The target is a ferredoxin from a Planctomycetota bacterium, one of a family of small iron-sulfur proteins that carry electrons. The site is a short helix and the loops around it, and the binder is a nanobody.

Target sequence: MNAHAGADAVAGWRVIASLAENPPMTISTAWIDEGCIGCGACATVCPQVFVLPMSDAEIAGSARADGLTGTNREQRSALHAHIVAECGDEIEEAAAGCPVDVIRLVA

Starting nanobody: QVQLVESGGGLVQAGGSLRLSCAASGIILSDAFNGWYRQAPGKERELVAGINAIGGRTYYADSVKGRFTISRDNAKNTVYLQMNSLKPEDTAVYYCAAFDPGEGGSSYWGQGTQVTVSS

A model of the two together, with the target as the first chain:
Amino acid sequence: MNAHAGADAVAGWRVIASLAENPPMTISTAWIDEGCIGCGACATVCPQVFVLPMSDAEIAGSARADGLTGTNREQRSALHAHIVAECGDEIEEAAAGCPVDVIRLVA
Amino acid sequence: QVQLVESGGGLVQAGGSLRLSCAASGIILSDAFNGWYRQAPGKERELVAGINAIGGRTYYADSVKGRFTISRDNAKNTVYLQMNSLKPEDTAVYYCAAFDPGEGGSSYWGQGTQVTVSS
Repeated sequence: MNAHAGADAVAGWRVIASLAENPPMTISTAWIDEGCIGCGACATVCPQVFVLPMSDAEIAGSARADGLTGTNREQRSALHAHIVAECGDEIEEAAAGCPVDVIRLVA
Repeated sequence: QVQLVESGGGLVQAGGSLRLSCAASGIILSDAFNGWYRQAPGKERELVAGINAIGGRTYYADSVKGRFTISRDNAKNTVYLQMNSLKPEDTAVYYCAAFDPGEGGSSYWGQGTQVTVSS
């Protein structure tokens, strides 16, 4: 399902505009607290970082400095700099869209 | 092409019941998370009930627990929301959603159906 040559990330009924007046948060790490319901909304927004390998959301090892896939709740491993640079807006959107608010971000 | 079509909304008096249906085509609902969201005027959209693919685990927002029941009929590729003991604060547009976090991640939404609960 490719509406445009892979560069289009904006749905037709929703427009996202980035304004330079509010600098984006520079994320250093992310983790997932208890209470995930397995909805997968975060992975639909940011699949490079959020995955559901079993039933609940986890942070992909490929996005983490320690290389481990899991909630990152205990490890608090940093996200790779290139992940934050490329996907920071999507990570913030995933956290804001979590219906149970269990995705934590720290600058 | 994926389509989610809601039906069953309407006007009902407090204490009444409604059953919402969401029929899907182009996606197998049992392979995805299926959710009912609602949005009242001036409020953010919220998930009120969900049923996931694995094991059919259900979720209910605290405000609807014991009154609303989500279910899925895999043969009809349809998810339902039974709403009992309705209150005026349940008044909202209700949206069916399906999230498939697989390859590339995909989210699908219905057009919404209005539920109005009069006091």

All structures and binding outcomes here are computer predictions, not measurements. Numbering runs sequentially along each chain, without an antibody scheme.

At the start, binder Phe33 and Tyr59 lie against target Ile37, binder Arg57 pairs with target Asp56, and the CDR3 loop meets the helix. Each step edits the baseline, the best binder so far.

Problem: Does tyrosine in place of Asn52, in CDR2, strengthen, weaken or preserve binding?

Solution: It weakens it greatly, by this estimate. Asparagine only grazes target Ile37 and Gly38, and with tyrosine no reliable complex emerges. There may be no room for a ring beside this loop.

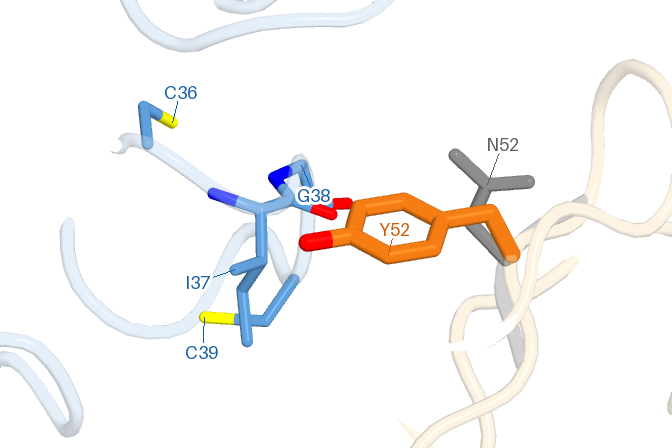
Tyrosine (new, orange) in place of Asn52 (old, gray), overlaid on the baseline pose beside target Ile37 and Gly38 (blue). In every panel, a dashed line is a polar contact in that particular model; the text follows the consensus of the predictions, so the two can differ.

Problem: Suppose we put isoleucine in place of Phe33, leucine in place of Ile54 and proline in place of Arg57. What happens to binding?

Solution: It likely becomes far weaker, with no dependable pose. In the baseline, CDR1's Phe33 covers target Ile37 and Cys39, and CDR2's Ile54 meets target Ser55. Binder Arg57 makes a hydrogen bond to the target's Ile37 backbone and a salt bridge to its Asp56. This step cannot separate the three effects.

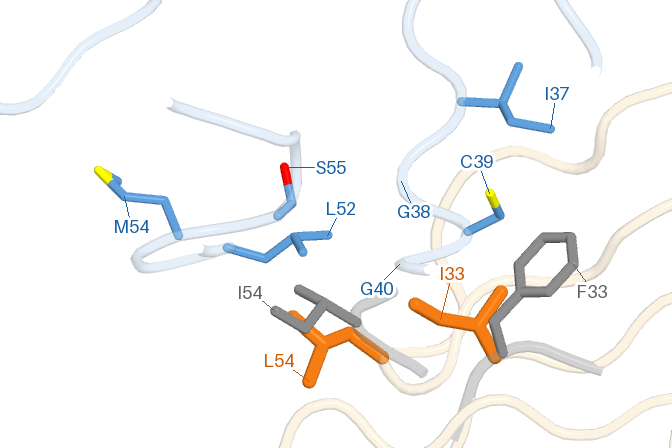
Isoleucine in place of Phe33 and leucine in place of Ile54, overlaid near target Ile37, Cys39 and Ser55.

Problem: With tyrosine in place of Asp100, in CDR3, is the binder less sticky?

Solution: No, it is predicted to be stickier, and the edit stays. Either residue just brushes target Thr44. Elsewhere, binder Asn52 gains a hydrogen bond to the target's Ile37 backbone while binder Ile54 leaves target Ser55, so the benefit may be indirect.

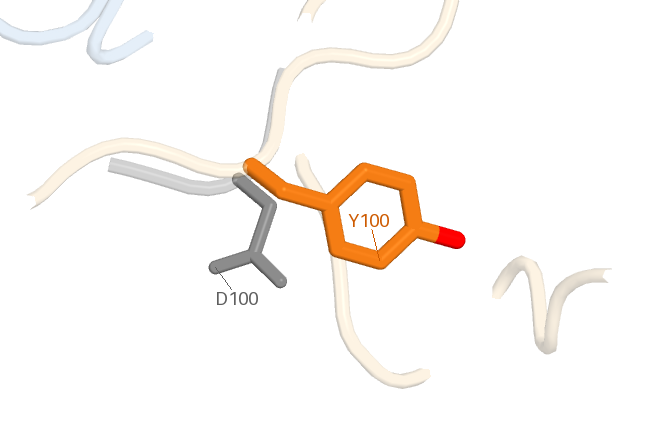
Tyrosine in place of Asp100, with no target residue close enough to draw.

Problem: What is your best estimate for tyrosine in place of Arg57?

Solution: Predicted binding is far weaker, and no convincing pose remains. A neutral ring cannot replace arginine's salt bridge to target Asp56, and may also miss the target's Ile37 backbone.

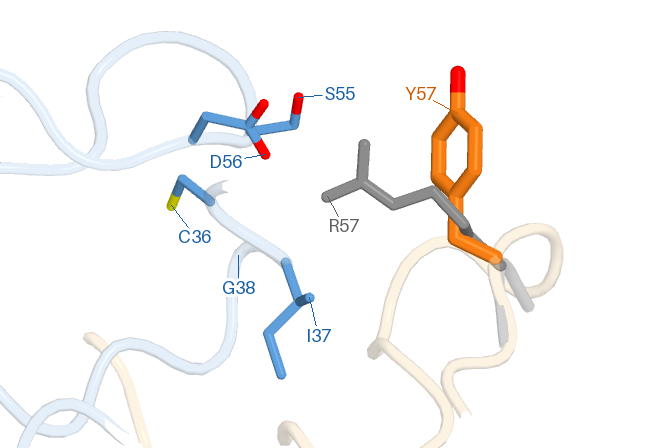
Tyrosine in place of Arg57, overlaid near target Ile37 and Asp56.

Problem: Suppose leucine goes in place of Tyr100. What follows?

Solution: Binding probably weakens, so tyrosine stays. Both side chains only skim target Thr44, and the contacts do not explain the difference.

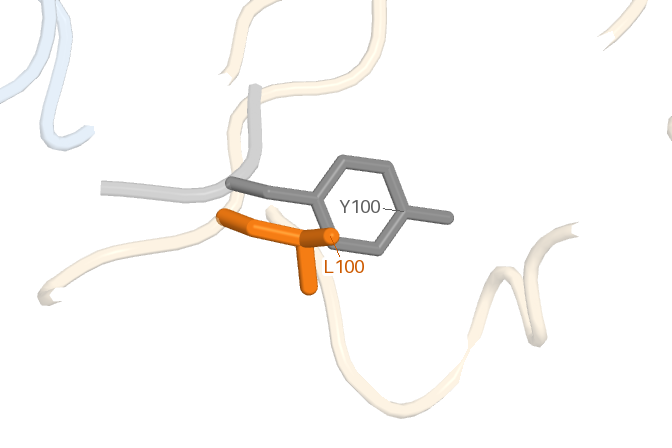
Leucine in place of Tyr100, with no target residue near enough to show.

Problem: Does the binder lose grip with leucine in place of Asp31, valine in place of Pro101 and glycine in place of Ser106?

Solution: No, its modelled grip improves, and all three join the baseline. In CDR3, valine keeps proline's contact with target Gly40 and trades target Leu52 for Ala43 on the helix. Binder Ser107 gains a hydrogen bond to target Thr44, which position 106 still only grazes. Position 31, in CDR1, has no lasting contact before or after. No single edit can claim the gain.

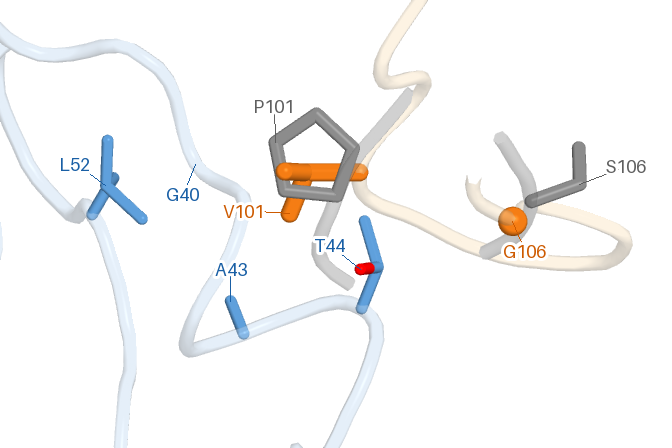
Valine in place of Pro101 and glycine in place of Ser106, with target Gly40, Ala43, Thr44 and Leu52.

Problem: Does glycine in place of Phe99, in CDR3, strengthen, weaken or preserve binding?

Solution: It weakens it sharply, by this estimate, leaving no trustworthy pose. The ring rests on target Cys39 and Ala41, and removing it probably leaves a hollow and loosens the binder's loop.

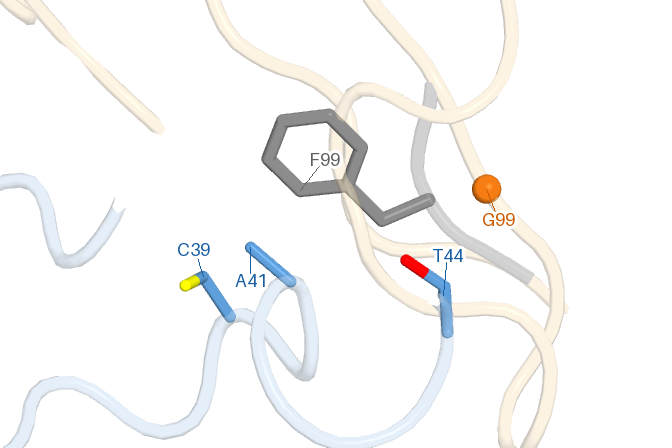
Glycine in place of Phe99, overlaid near target Cys39, Ala41 and Thr44.

Problem: What happens with phenylalanine in place of Arg57?

Solution: Binding likely falls a long way, again without a reliable complex. This side chain can neither pair with target Asp56 nor donate a hydrogen bond to the target backbone. Both aromatic replacements suggest that arginine's charge and reach matter.

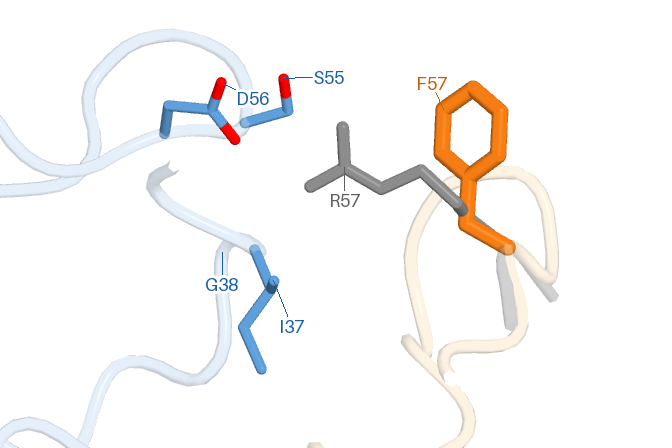
Phenylalanine in place of Arg57, overlaid near target Ile37 and Asp56.

Problem: With glutamine in place of Ser107, in CDR3, is the binder less sticky?

Solution: No, it is computed to be stickier, and this becomes the baseline. Glutamine keeps serine's hydrogen bond to target Thr44, lies against that residue, and adds a hydrogen bond to the target's Ala41 backbone. Its extra length seems to reach a partner that serine cannot.

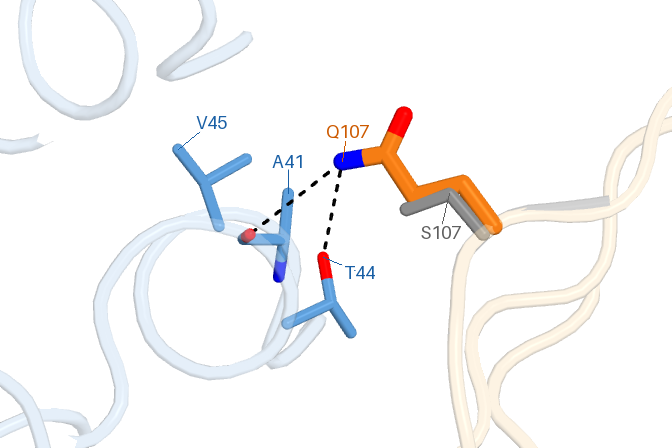
Glutamine in place of Ser107, with target Ala41, Thr44 and Val45.

Problem: What is your estimate for aspartate in place of Tyr100, proline in place of Val101 and serine in place of Gln107?

Solution: Restoring these starting residues weakens predicted binding. Serine retains only the hydrogen bond to target Thr44, which position 100 still just brushes. Proline adds contact with target Leu52, and binder Arg57 settles against target Ile37, but these apparently do not compensate. The result agrees with the separate gains from Tyr100 and Gln107.

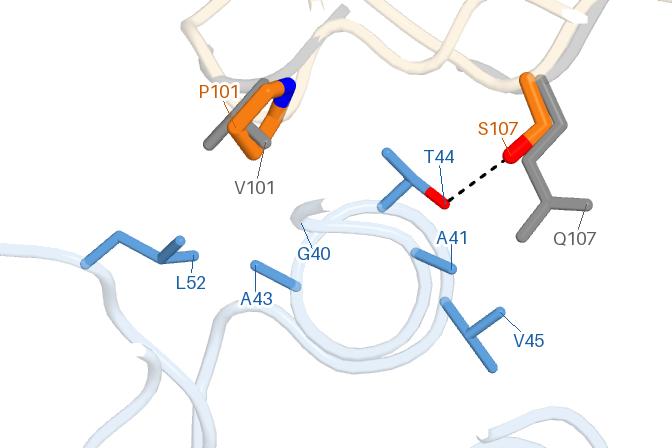
Proline in place of Val101 and serine in place of Gln107, with target Gly40, Ala41, Ala43, Thr44 and Leu52.

Problem: Suppose the binder carries leucine in place of Phe99. How does binding respond?

Solution: It probably weakens. Leucine still meets target Cys39 and Ala41, but binder Gln107 loses its hydrogen bond to the target's Ala41 backbone. A smaller hydrophobic side chain seems to do only part of the ring's job.

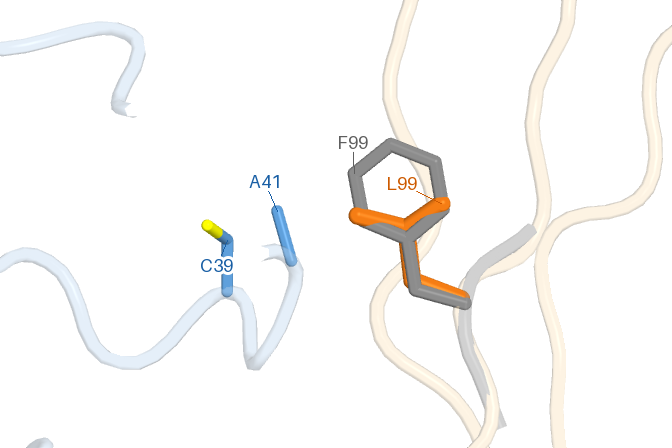
Leucine in place of Phe99, overlaid on the new pose with target Cys39 and Ala41.

Problem: Does leucine in place of Phe33 make the binder less sticky?

Solution: Yes, far less in the prediction, with no settled pose. Greasiness alone appears insufficient over target Ile37 and Cys39, which may need the broad, flat face of a ring.

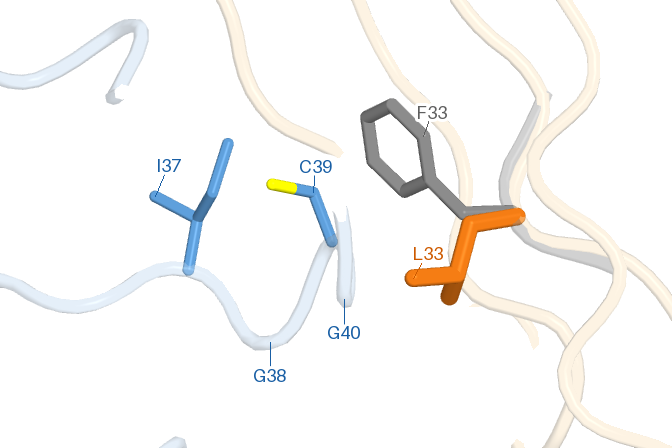
Leucine in place of Phe33, overlaid near target Ile37 and Cys39.

Problem: Is binding strengthened, weakened or preserved by threonine in place of Ile28, threonine in place of Val101 and serine in place of Gly106?

Solution: Weakened, by this estimate. Binder Thr101 keeps target Gly40 but loses target Ala43, and binder Gln107 loses its backbone hydrogen bond. Position 28, in CDR1, still has no stable contact, and position 106 still skims target Thr44. A hydroxyl may suit the alanine's surface poorly, though the edits are not tested separately.

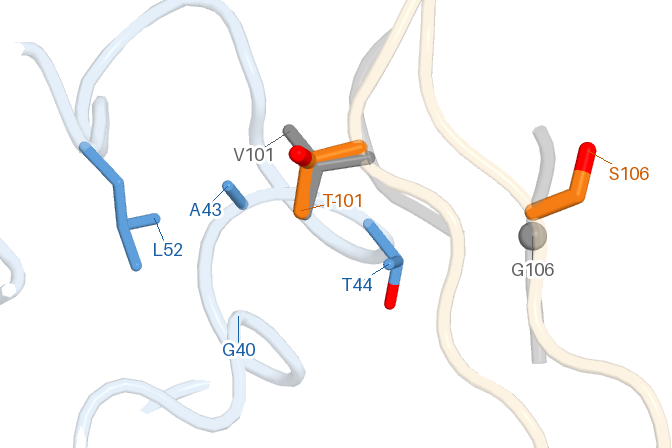
Threonine in place of Val101 and serine in place of Gly106, with target Gly40, Ala43 and Thr44.

Problem: Suppose isoleucine goes in place of Gly106. What happens?

Solution: Binding likely weakens. Contact with target Thr44 stays marginal, but neighbouring binder Gln107 again lets go of the target's Ala41 backbone. Glycine's flexibility may help the loop position that glutamine.

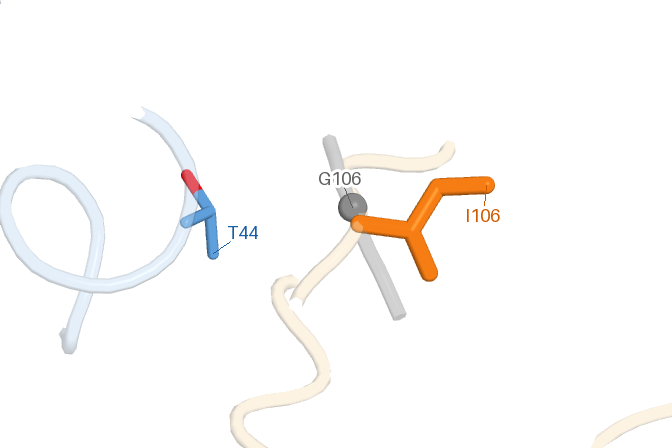
Isoleucine in place of Gly106, beside target Thr44.

Problem: Is the binder less sticky with phenylalanine in place of Asn52, glutamate in place of Tyr59 and asparagine in place of Val101?

Solution: Yes, it is predicted to be much less sticky, and no credible complex forms. The edits remove the amide that bonds to the target's Ile37 backbone, the ring against its Ile37 and Val100, and the nonpolar group against its Gly40 and Ala43. Any of these could contribute.

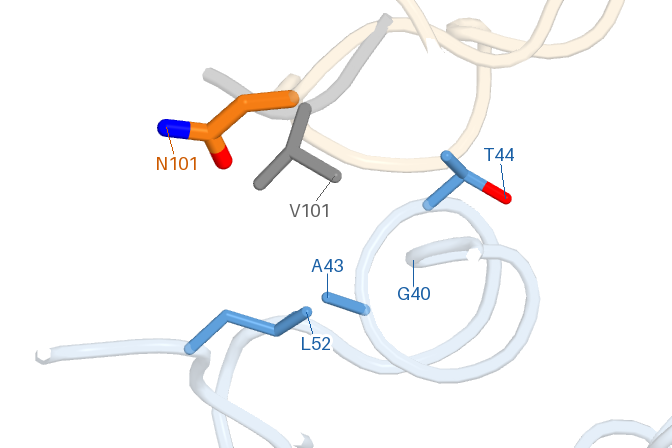
Asparagine in place of Val101, overlaid near target Gly40 and Ala43.

Problem: Does alanine in place of Tyr59, in CDR2, strengthen, weaken or preserve binding?

Solution: It weakens it severely, by this estimate. The binder shifts, alanine merely grazes target Val45, and binder Asn52 loses its hydrogen bond. Tyrosine's ring, lying against target Ile37 and Val100, probably anchors the whole arrangement.

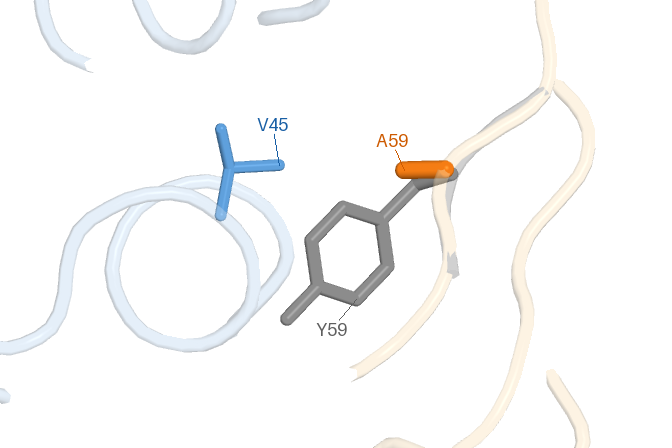
Alanine in place of Tyr59, overlaid on the new pose near target Val45.

The best design overall carries Leu31, Tyr100, Val101, Gly106 and Gln107. Its predicted binding is far better than the starting design's, and its interface is modelled with confidence.

Final nanobody: QVQLVESGGGLVQAGGSLRLSCAASGIILSLAFNGWYRQAPGKERELVAGINAIGGRTYYADSVKGRFTISRDNAKNTVYLQMNSLKPEDTAVYYCAAFYVGEGGGQYWGQGTQVTVSS

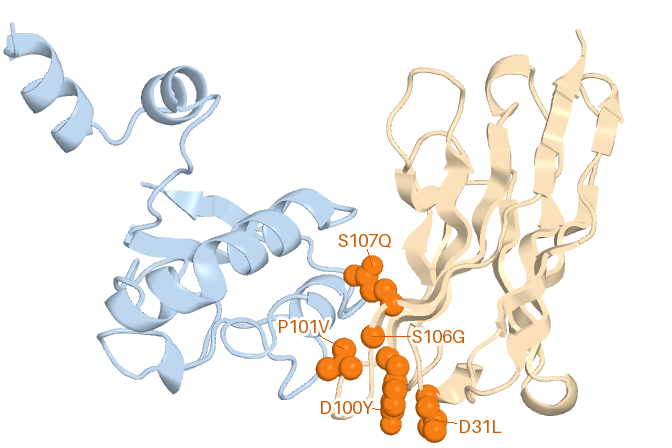
The final complex, with the target pale blue, the binder pale orange and the side chains that differ from the start as orange spheres.

What does this target want from a binder? The predictions favor aromatic rings over its hydrophobic patch: binder Phe33 on target Ile37 and Cys39, binder Tyr59 on target Ile37 and Val100, and binder Phe99 on target Cys39 and Ala41. The binder's framework Leu47 also meets target Pro99, but is never varied.

Around those rings, they favor hydrogen bond donors that reach the target's backbone. Binder Asn52 and Arg57 both bond to target Ile37, with the arginine also pairing with target Asp56, and binder Gln107 spans target Ala41 and Thr44. Along the helix, the preferred CDR3 has a small nonpolar Val101 and a flexible Gly106, plus Tyr100, whose benefit its own contacts leave unexplained.

The predictions argue against shrinking the three contact rings, trading Arg57 for an aromatic, shortening Gln107 to serine, or adding bulk at binder positions 52 and 106.